Researcher: The target is a flavodoxin from Bacteroidia: MSNTAIIYGSTTGNTENVANQLAGLLNADLFDASTKPTEALIKYDNLILGTSTWGAGDLQDDWEDFISEIDNANLSEKVVGLFGLGDGCNNGDTFVGGMAQIYNVVKDSDCKIVGSVDIESYEFEESDAVVDGKFIGLALDEENQGDLSEERINKWVEQISKELK

The starting nanobody, numbered sequentially rather than by an antibody scheme, is: QVQLVESGGGLVQAGGSLRLSCAASGYLFKAYNMGWFRQAPGKEREGVAAMIAATDRTLYADSVKGRFTISRDKGKNTVYLQMDSLKPEDTATYYCAALGGRVRVDRVKQWGQGTQVTVSS

A model of the two together, with the target as the first chain:
């Protein structure tokens, strides 16, 4: 049993593909948010939470059902990493807003949020996931910058591996 | 399944003050930006103020800057709009909203039912 759980919400498969890549690189156990994996919130020291962004910057549907479990969970002393998929050209004013919504629920908990990412190489208009000049997690744009995803994922994994328990 | 409940509207004389409250569900209050809109009779609904959930940064319409203050109480899952130096042109139905972005109608995930504010001269 790994010390790391990845919980992801994916409608079209892109977020699931990213979650699988991360799981291989981090040796993590995978959980689909649609299964409401509340046991993972208890049993793992490291949580990696990932979502796509839909509509007006909204969470993926399965995450909307699961987000209240995150809000109710005791995340004290856990390490939390976030990842999110967005579309900087078509939804550039709400870029990776789903990831921001997860952040907003966990940021007031006693957990340690890790894995902030520089925004320099990204193209978007506005993002609520930018705090203190950085993304609060791994942002990916498969539609417009898919050629950068492998590099972004590998760099992020290297960075957060030093922070995970 | 999200509920937003506004309160605190009423009749007030020009120059007076009023404080609106909006109670929200816990995850809604945390996950989304919270904002206030208003709609006067025969006019389009317009943004008034918002608070960005991640940073607590506040945004205001130019017409209310310096007079209105948005704030929140995380313990009560409540967002407030303090309205000072009220003018007759502030008369409108005020709506609490959960937002996926900035104070734009097309970025509203969920609306409250509205509370009437009437400012007499």
């Amino acid at each position: 049993m790994s010390n790391t759980a990845i919980i992801y919400g994916s409608t079209t498969g892109n977020t699931e593909n990213v979650a699988n890549q991360l799981a291989g690189l981090l040796n993590a156990d995978l959980f689909d948010a649609s299964t409401k994996p509340t046991e993972a919130l208890i049993k793992y020291d490291n949580l990696i939470l990932g979502t796509s962004t839909w509509g007006a910057g909204d969470l993926q549907d399965d995450w909307e059902d699961f987000i209240s479990e995150i809000d109710n969970a005791n995340l004290s002393e856990k390490v939390v990493g976030l990842f999110g998929l967005g579309d900087g050209c078509n939804n550039g004013d709400t870029f990776v807003g789903g990831m921001a919504q997860i952040y907003n629920v966990v940021k007031d908990s006693d957990c340690k949020i890790v894995g902030s990412v520089d925004i320099e190489s990204y193209e978007f208009e506005e993002s609520d996931a930018v705090v203190d000049g950085k993304f609060i997690g791994l942002a990916l744009d498969e539609e417009n910058q898919g050629d950068l995803s492998e590099e972004r994922i590998n760099k992020w994994v290297e960075q957060i591996s030093k922070e995970l328990k | 399944q999200v509920q937003l409940v506004e309160s605190g509207g009423g009749l007030v004389q020009a120059g007076g003050s009023l404080r609106l409250s909006c109670a929200a569900s816990g995850y809604l209050f945390k996950a989304y930006n919270m904002g206030w809109f208003r709609q006067a009779p025969g006019k389009e609904r317009e943004g008034v103020a918002a608070m960005i959930a991640a940073t607590d940064r506040t945004l205001y319409a130019d017409s209310v800057k310096g007079r209105f203050t948005i704030s929140r109480d995380k313990g009560k899952n409540t967002v407030y709009l303090q309205m000072d130096s009220l003018k007759p042109e502030d008369t409108a139905t005020y709506y609490c909203a959960a937002l996926g972005g900035r104070v734009r109608v097309d970025r509203v995930k969920q609306w409250g039912q509205g509370t009437q504010v009437t400012v007499s001269s």

Modeller: Every structure and binding effect here is a prediction, and nothing is measured.

Researcher: The first step is T55G, in the binder's CDR2. What happens?

Modeller: Predicted binding is essentially unchanged, so the starting design remains the incumbent. Thr55 rests against target Val131, whereas glycine only grazes it and Lys107. Binder Lys30 also loses contact with target Val105. Neither packing contact seems essential.

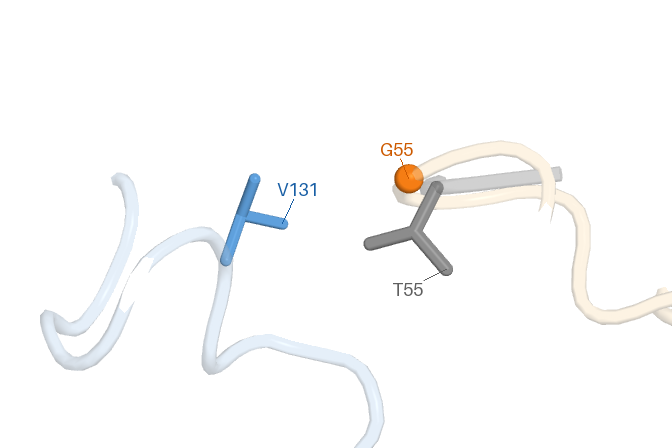
T55G beside target Val131, with the old side chain in gray, the new in orange and target residues in blue. Each close-up shows one of several predicted models, with close polar atoms joined by dashes; only those that persist from model to model count as bonds in the text.

Researcher: What about Y32R, in CDR1?

Modeller: The predicted effect is negative. Tyr32 hydrogen-bonds to target Glu64 and lies against Gln101, while the arginine variant has no reliable binding pose. A flexible, charged chain may be a poor substitute for the ring.

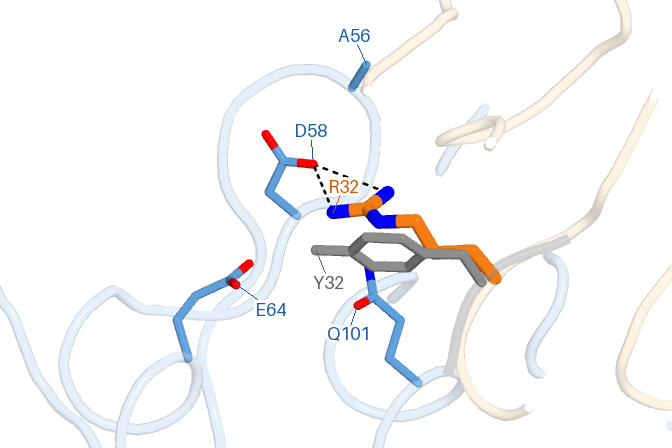
Y32R with target Ala56, Asp58, Glu64 and Gln101.

Researcher: And G100V, in CDR3?

Modeller: Predicted binding is improved, and this becomes the incumbent. Like glycine, valine only brushes the target around Gly57, but its neighbors rearrange. Binder Gly101 gains a backbone hydrogen bond to target Asp128, and binder Lys109 bonds to the backbone of target Ala56. Salt bridges from binder Arg102 to Asp128 and Lys109 to Glu64 disappear, as does binder Arg107's packing on Thr94. Valine may help by restricting the loop's shape.

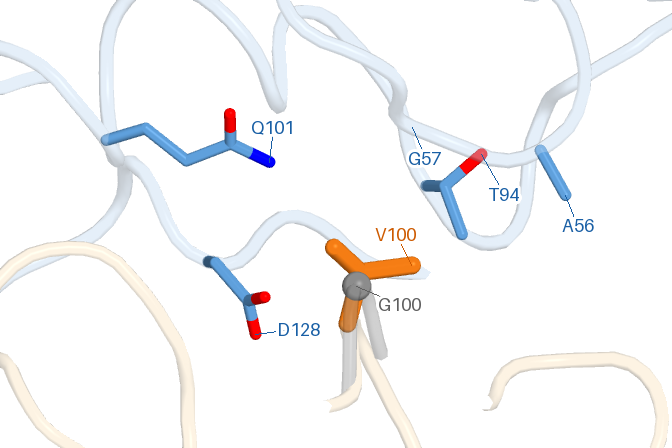
G100V with target Ala56, Gly57, Thr94, Gln101 and Asp128.

Researcher: How does N33R, in CDR1, compare with that?

Modeller: It is computed to be unfavorable. Asn33 makes only slight contact with target Asp128. Arginine might seem a natural partner for that acid, yet no dependable pose emerges, perhaps because it is too long.

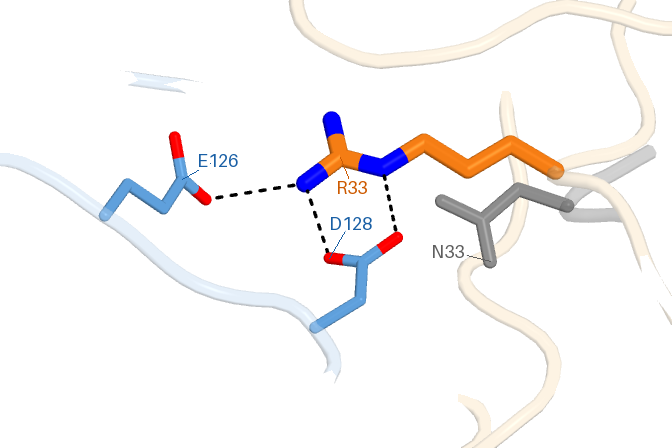
N33R with target Glu126 and Asp128.

Researcher: What does V100K do in CDR3?

Modeller: Predicted binding stays about level, and valine is kept. Lysine packs along target Ala56, Gly57 and Asp58, bonding to the Ala56 backbone and pairing with Asp58. Binder Lys109 regains its bridge to Glu64 but loses its Ala56 bond and Asp58 packing, and binder Gly101 lets go of Asp128. The gains and losses appear to cancel.

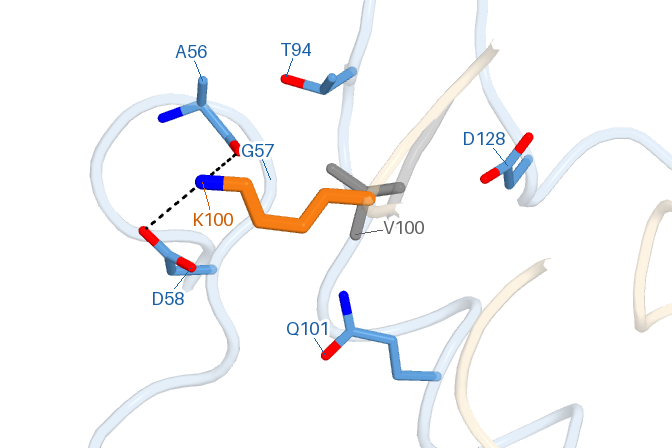
V100K with target Ala56, Gly57, Asp58, Thr94, Gln101 and Asp128.

Researcher: And Y27R, in CDR1?

Modeller: The predicted effect is roughly neutral, so the incumbent stands. Tyrosine's packing on target Ile67 gives way to a salt bridge with Asp65 and a hydrogen bond to the Glu64 backbone. Binder Lys30 and Tyr32 stop packing against target Asp71 and Gln101, respectively, which may offset the new bonds.

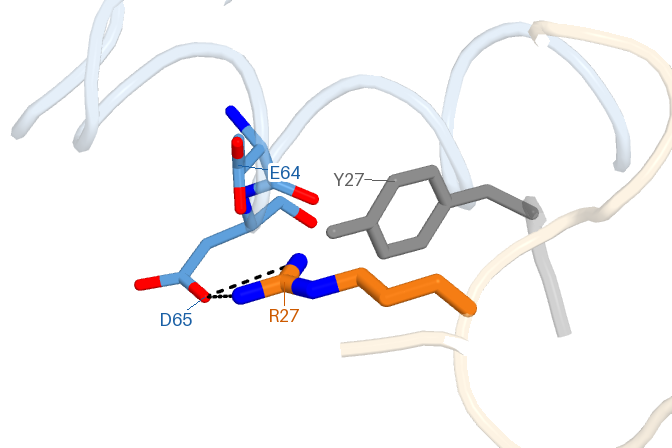
Y27R with target Glu64 and Asp65, the old binder laid onto the new pose.

Researcher: What if Y27T and Y32F are made together in CDR1?

Modeller: The pair is predicted to stabilize the complex, and both are carried forward. Position 27 shifts its packing from target Ile67 to Ser68, while Phe32 lies against Gln101 as tyrosine does, so the hydroxyl looks dispensable. Binder Lys109 loses its packing on target Asp58. Neither replacement can be credited alone.

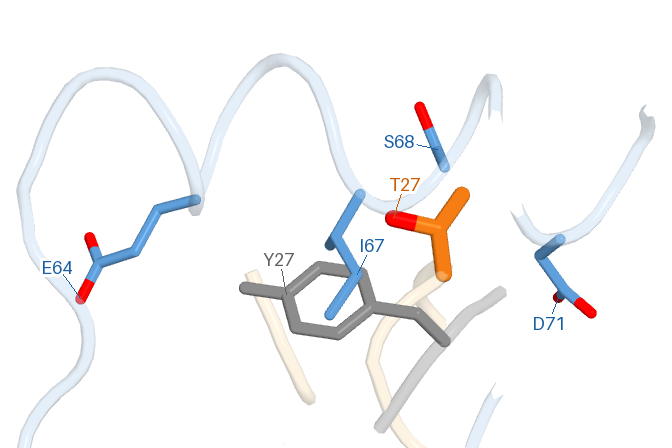
Y27T with target Glu64, Ile67, Ser68 and Asp71.

Researcher: Next, K30Y in CDR1 with R102Y in CDR3?

Modeller: Predicted binding is sharply reduced. Lys30 and Arg102 form salt bridges with target Asp71 and Glu126, respectively, which neutral tyrosines cannot do. The nanobody adopts a different pose, with Tyr30 grazing target Ile42 and Tyr102 bonding to Glu77 and resting on Asp110. The lost charge pairs may help anchor the original orientation.

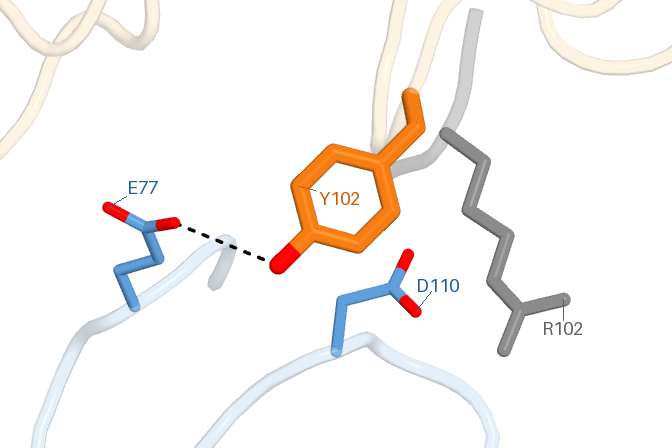
R102Y with target Glu77 and Asp110, the old binder laid onto the new pose.

Researcher: And K30H alone?

Modeller: The predicted effect is strongly negative, with no trustworthy pose. Lysine both packs against target Asp71 and pairs with its charge. Histidine is shorter and mostly neutral, so this position probably needs reach and positive charge.

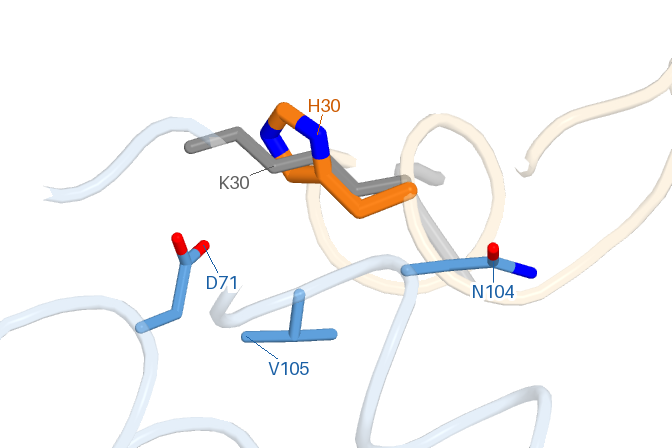
K30H with target Asp71, Asn104 and Val105, the variant laid onto the earlier design's pose.

Researcher: What does G101T do in CDR3?

Modeller: It is predicted to destabilize the complex greatly. Gly101 bonds through its backbone to target Asp128, and with threonine the binder's placement becomes uncertain. A branched side chain may crowd the site or disfavor the loop's shape.

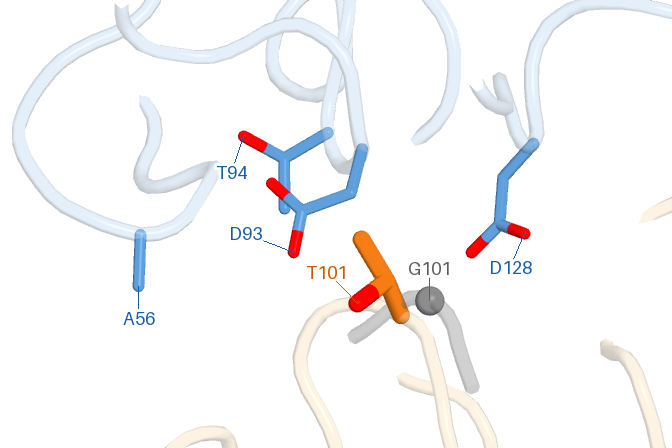
G101T with target Ala56, Asp93, Thr94 and Asp128.

Researcher: How about F32I in CDR1 with K109L in CDR3?

Modeller: Together they are computed to be highly unfavorable, and no clear pose remains. Isoleucine removes the ring lying against target Gln101. Leucine can reproduce neither lysine's salt bridge to target Asp58 nor its bond to the Ala56 backbone. Either loss, or both, could be responsible.

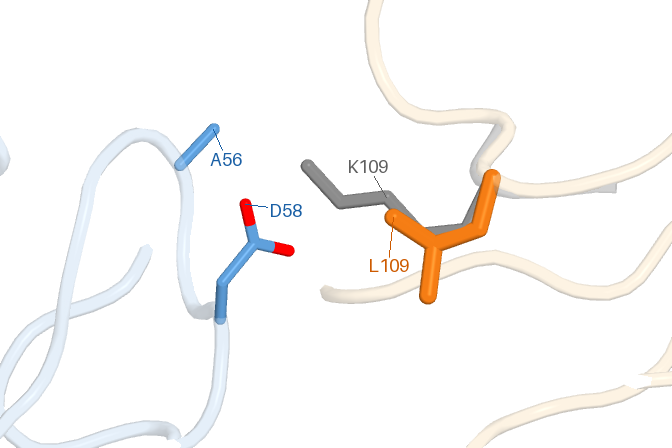
K109L with target Ala56 and Asp58, the variant laid onto the earlier design's pose.

Researcher: What about G101Y?

Modeller: Predicted binding is greatly reduced, again without a reliable pose. A large ring may not fit where glycine brings the binder's backbone up to target Asp128.

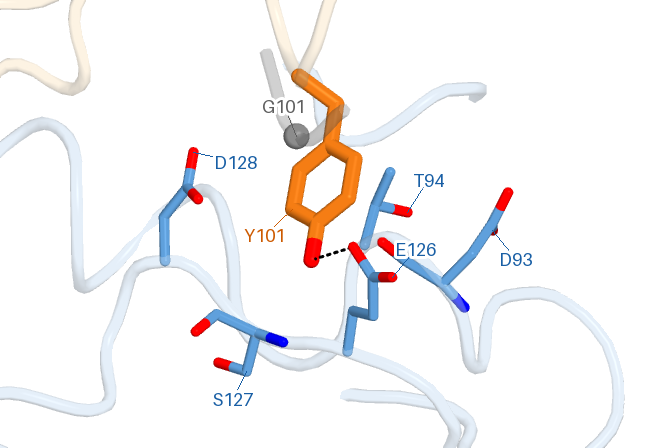
G101Y with target Asp93, Thr94, Glu126, Ser127 and Asp128.

Researcher: And G101K?

Modeller: This too has a large negative predicted effect, and the pose is unresolved. Lysine could complement target Asp128 in charge, but that apparently cannot make up for losing glycine's small size or backbone freedom.

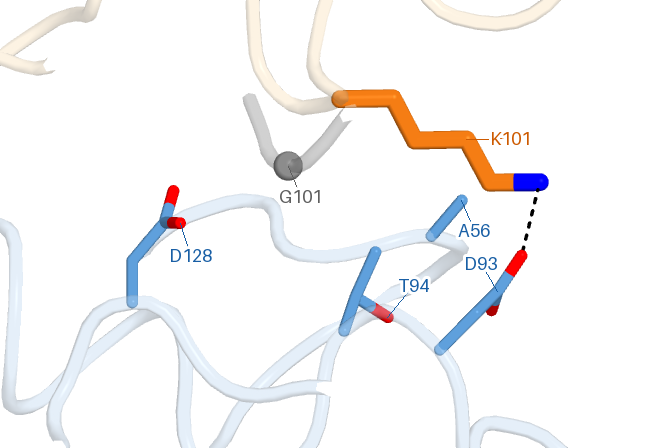
G101K with target Ala56, Asp93, Thr94 and Asp128.

Researcher: What happens with A31K, in CDR1?

Modeller: It is computed to be very unfavorable. Ala31 sits against target Gln101 and hydrogen-bonds through its backbone to Asn104. The lysine variant has no convincing pose, which suggests too little room for a long, charged chain.

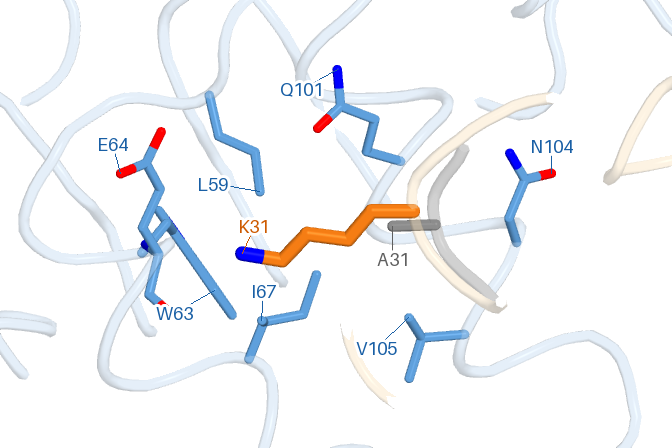
A31K with target Leu59, Trp63, Glu64, Ile67, Gln101, Asn104 and Val105, the variant laid onto the earlier design's pose.

Researcher: And T55S, in CDR2?

Modeller: The predicted effect is positive, giving a new incumbent. Serine lacks threonine's methyl and only skims target Val130 and Val131, while binder Arg57 gains a salt bridge to target Glu126. Since glycine makes no difference in the earlier step, smaller size alone is an unlikely explanation.

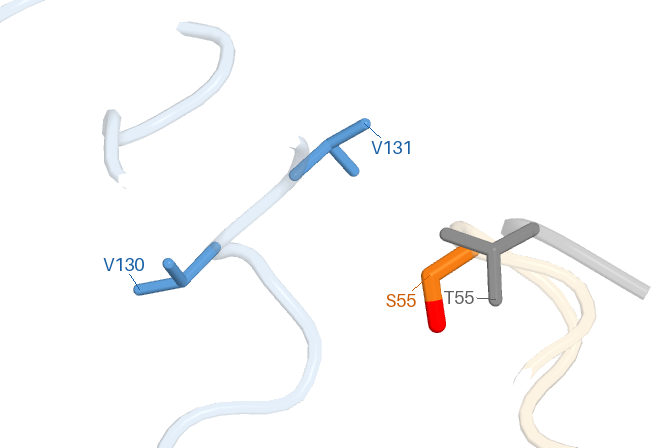
T55S with target Val130 and Val131.

Researcher: What does R57E do in that same loop?

Modeller: Predicted binding is improved, and the replacement is kept. Arginine's bridge to target Glu126 is gone, and glutamate makes no lasting target contact. The contacts do not explain the gain, though they show that this bridge is dispensable.

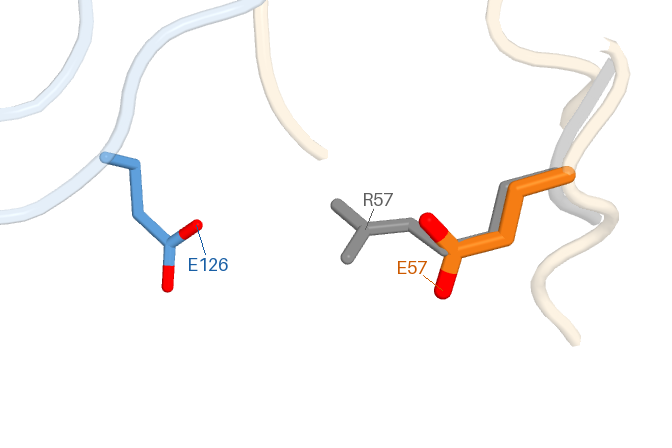
R57E with target Glu126.

Researcher: How do S55N in CDR2 and V100I in CDR3 fare together?

Modeller: They are predicted to destabilize the complex, so neither is kept. Asn55 loses serine's light touch on target Val130 and Val131. Ile100 extends valine's packing on target Gly57 to Thr94 and Gln101. Binder Lys109 gains packing on Asp58, while binder Lys30 loses it on Val105. Added contact does not ensure a gain, and either replacement could be the cause.

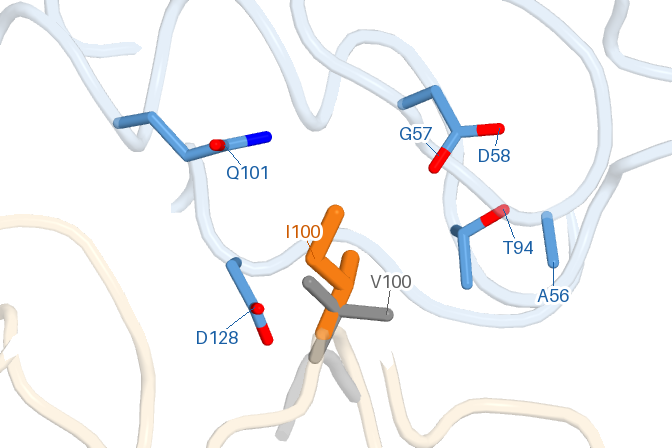
V100I with target Ala56, Gly57, Asp58, Thr94, Gln101 and Asp128.

Researcher: And G101L, in CDR3?

Modeller: Predicted binding is reduced by a wide margin. Leucine keeps the backbone bond to target Asp128 and packs against it, Thr94, Glu126 and Ser127. However, binder Val100 comes away from Gly57, Arg104 loses its bridge to Asp93, and Arg107 leaves Ala56. Making room for a side chain here seems to displace the rest of the loop.

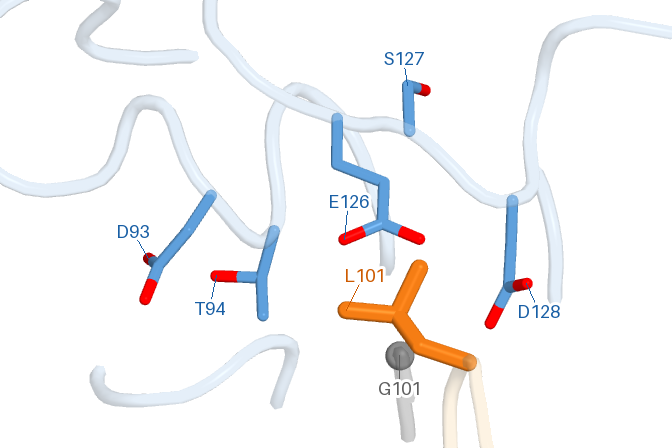
G101L with target Asp93, Thr94, Glu126, Ser127 and Asp128.

Researcher: Which design is best overall?

Modeller: The one carrying Y27T, Y32F, T55S, R57E and G100V. Its predicted binding is greatly improved over the start, and its modelled interface is confident.

Its sequence is: QVQLVESGGGLVQAGGSLRLSCAASGTLFKAFNMGWFRQAPGKEREGVAAMIAASDETLYADSVKGRFTISRDKGKNTVYLQMDSLKPEDTATYYCAALVGRVRVDRVKQWGQGTQVTVSS

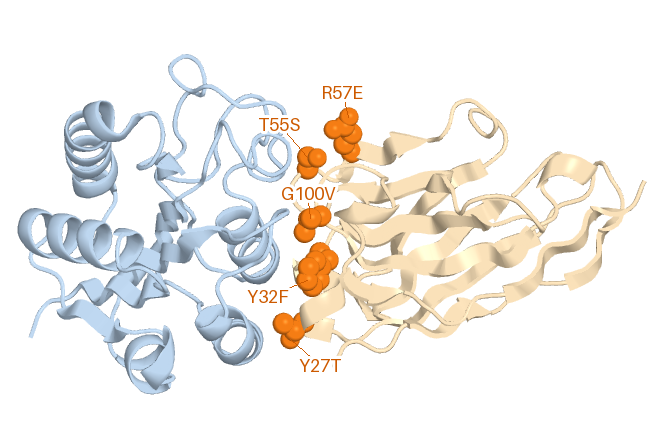
The final complex, with the target in pale blue, the binder in pale orange and side chains that differ from the start as orange spheres.

Researcher: What does this target want from a binder?

Modeller: The predictions favor positive side chains placed against particular target acids: binder Lys30 at Asp71, Arg102 at Glu126, Arg104 and Arg107 at Asp93, and Lys109 at Asp58. Framework Lys74 also pairs with target Asp108. Lys30 has the most direct support, since the others are untested or changed only in pairs.

They also favor small residues where the binder's backbone bonds to the target: Gly101 at Asp128, and Ala31, Ala53 and Ala54 along the helix bearing Asn104 and Lys107. Elsewhere, the preferred binder has an aromatic ring at 32 against target Gln101, Asn33 bonding to Asp128, Val100 against Gly57, and Thr27 against Ile67, Ser68 and Asp71. At the edge, serine suits 55, and glutamate is preferred to arginine at 57.

They argue against adding a side chain at binder position 101, putting long basic residues at 31, 32 or 33, or removing the charge at 30. A new salt bridge or extra packing is best avoided when it costs the contacts that neighboring residues already make.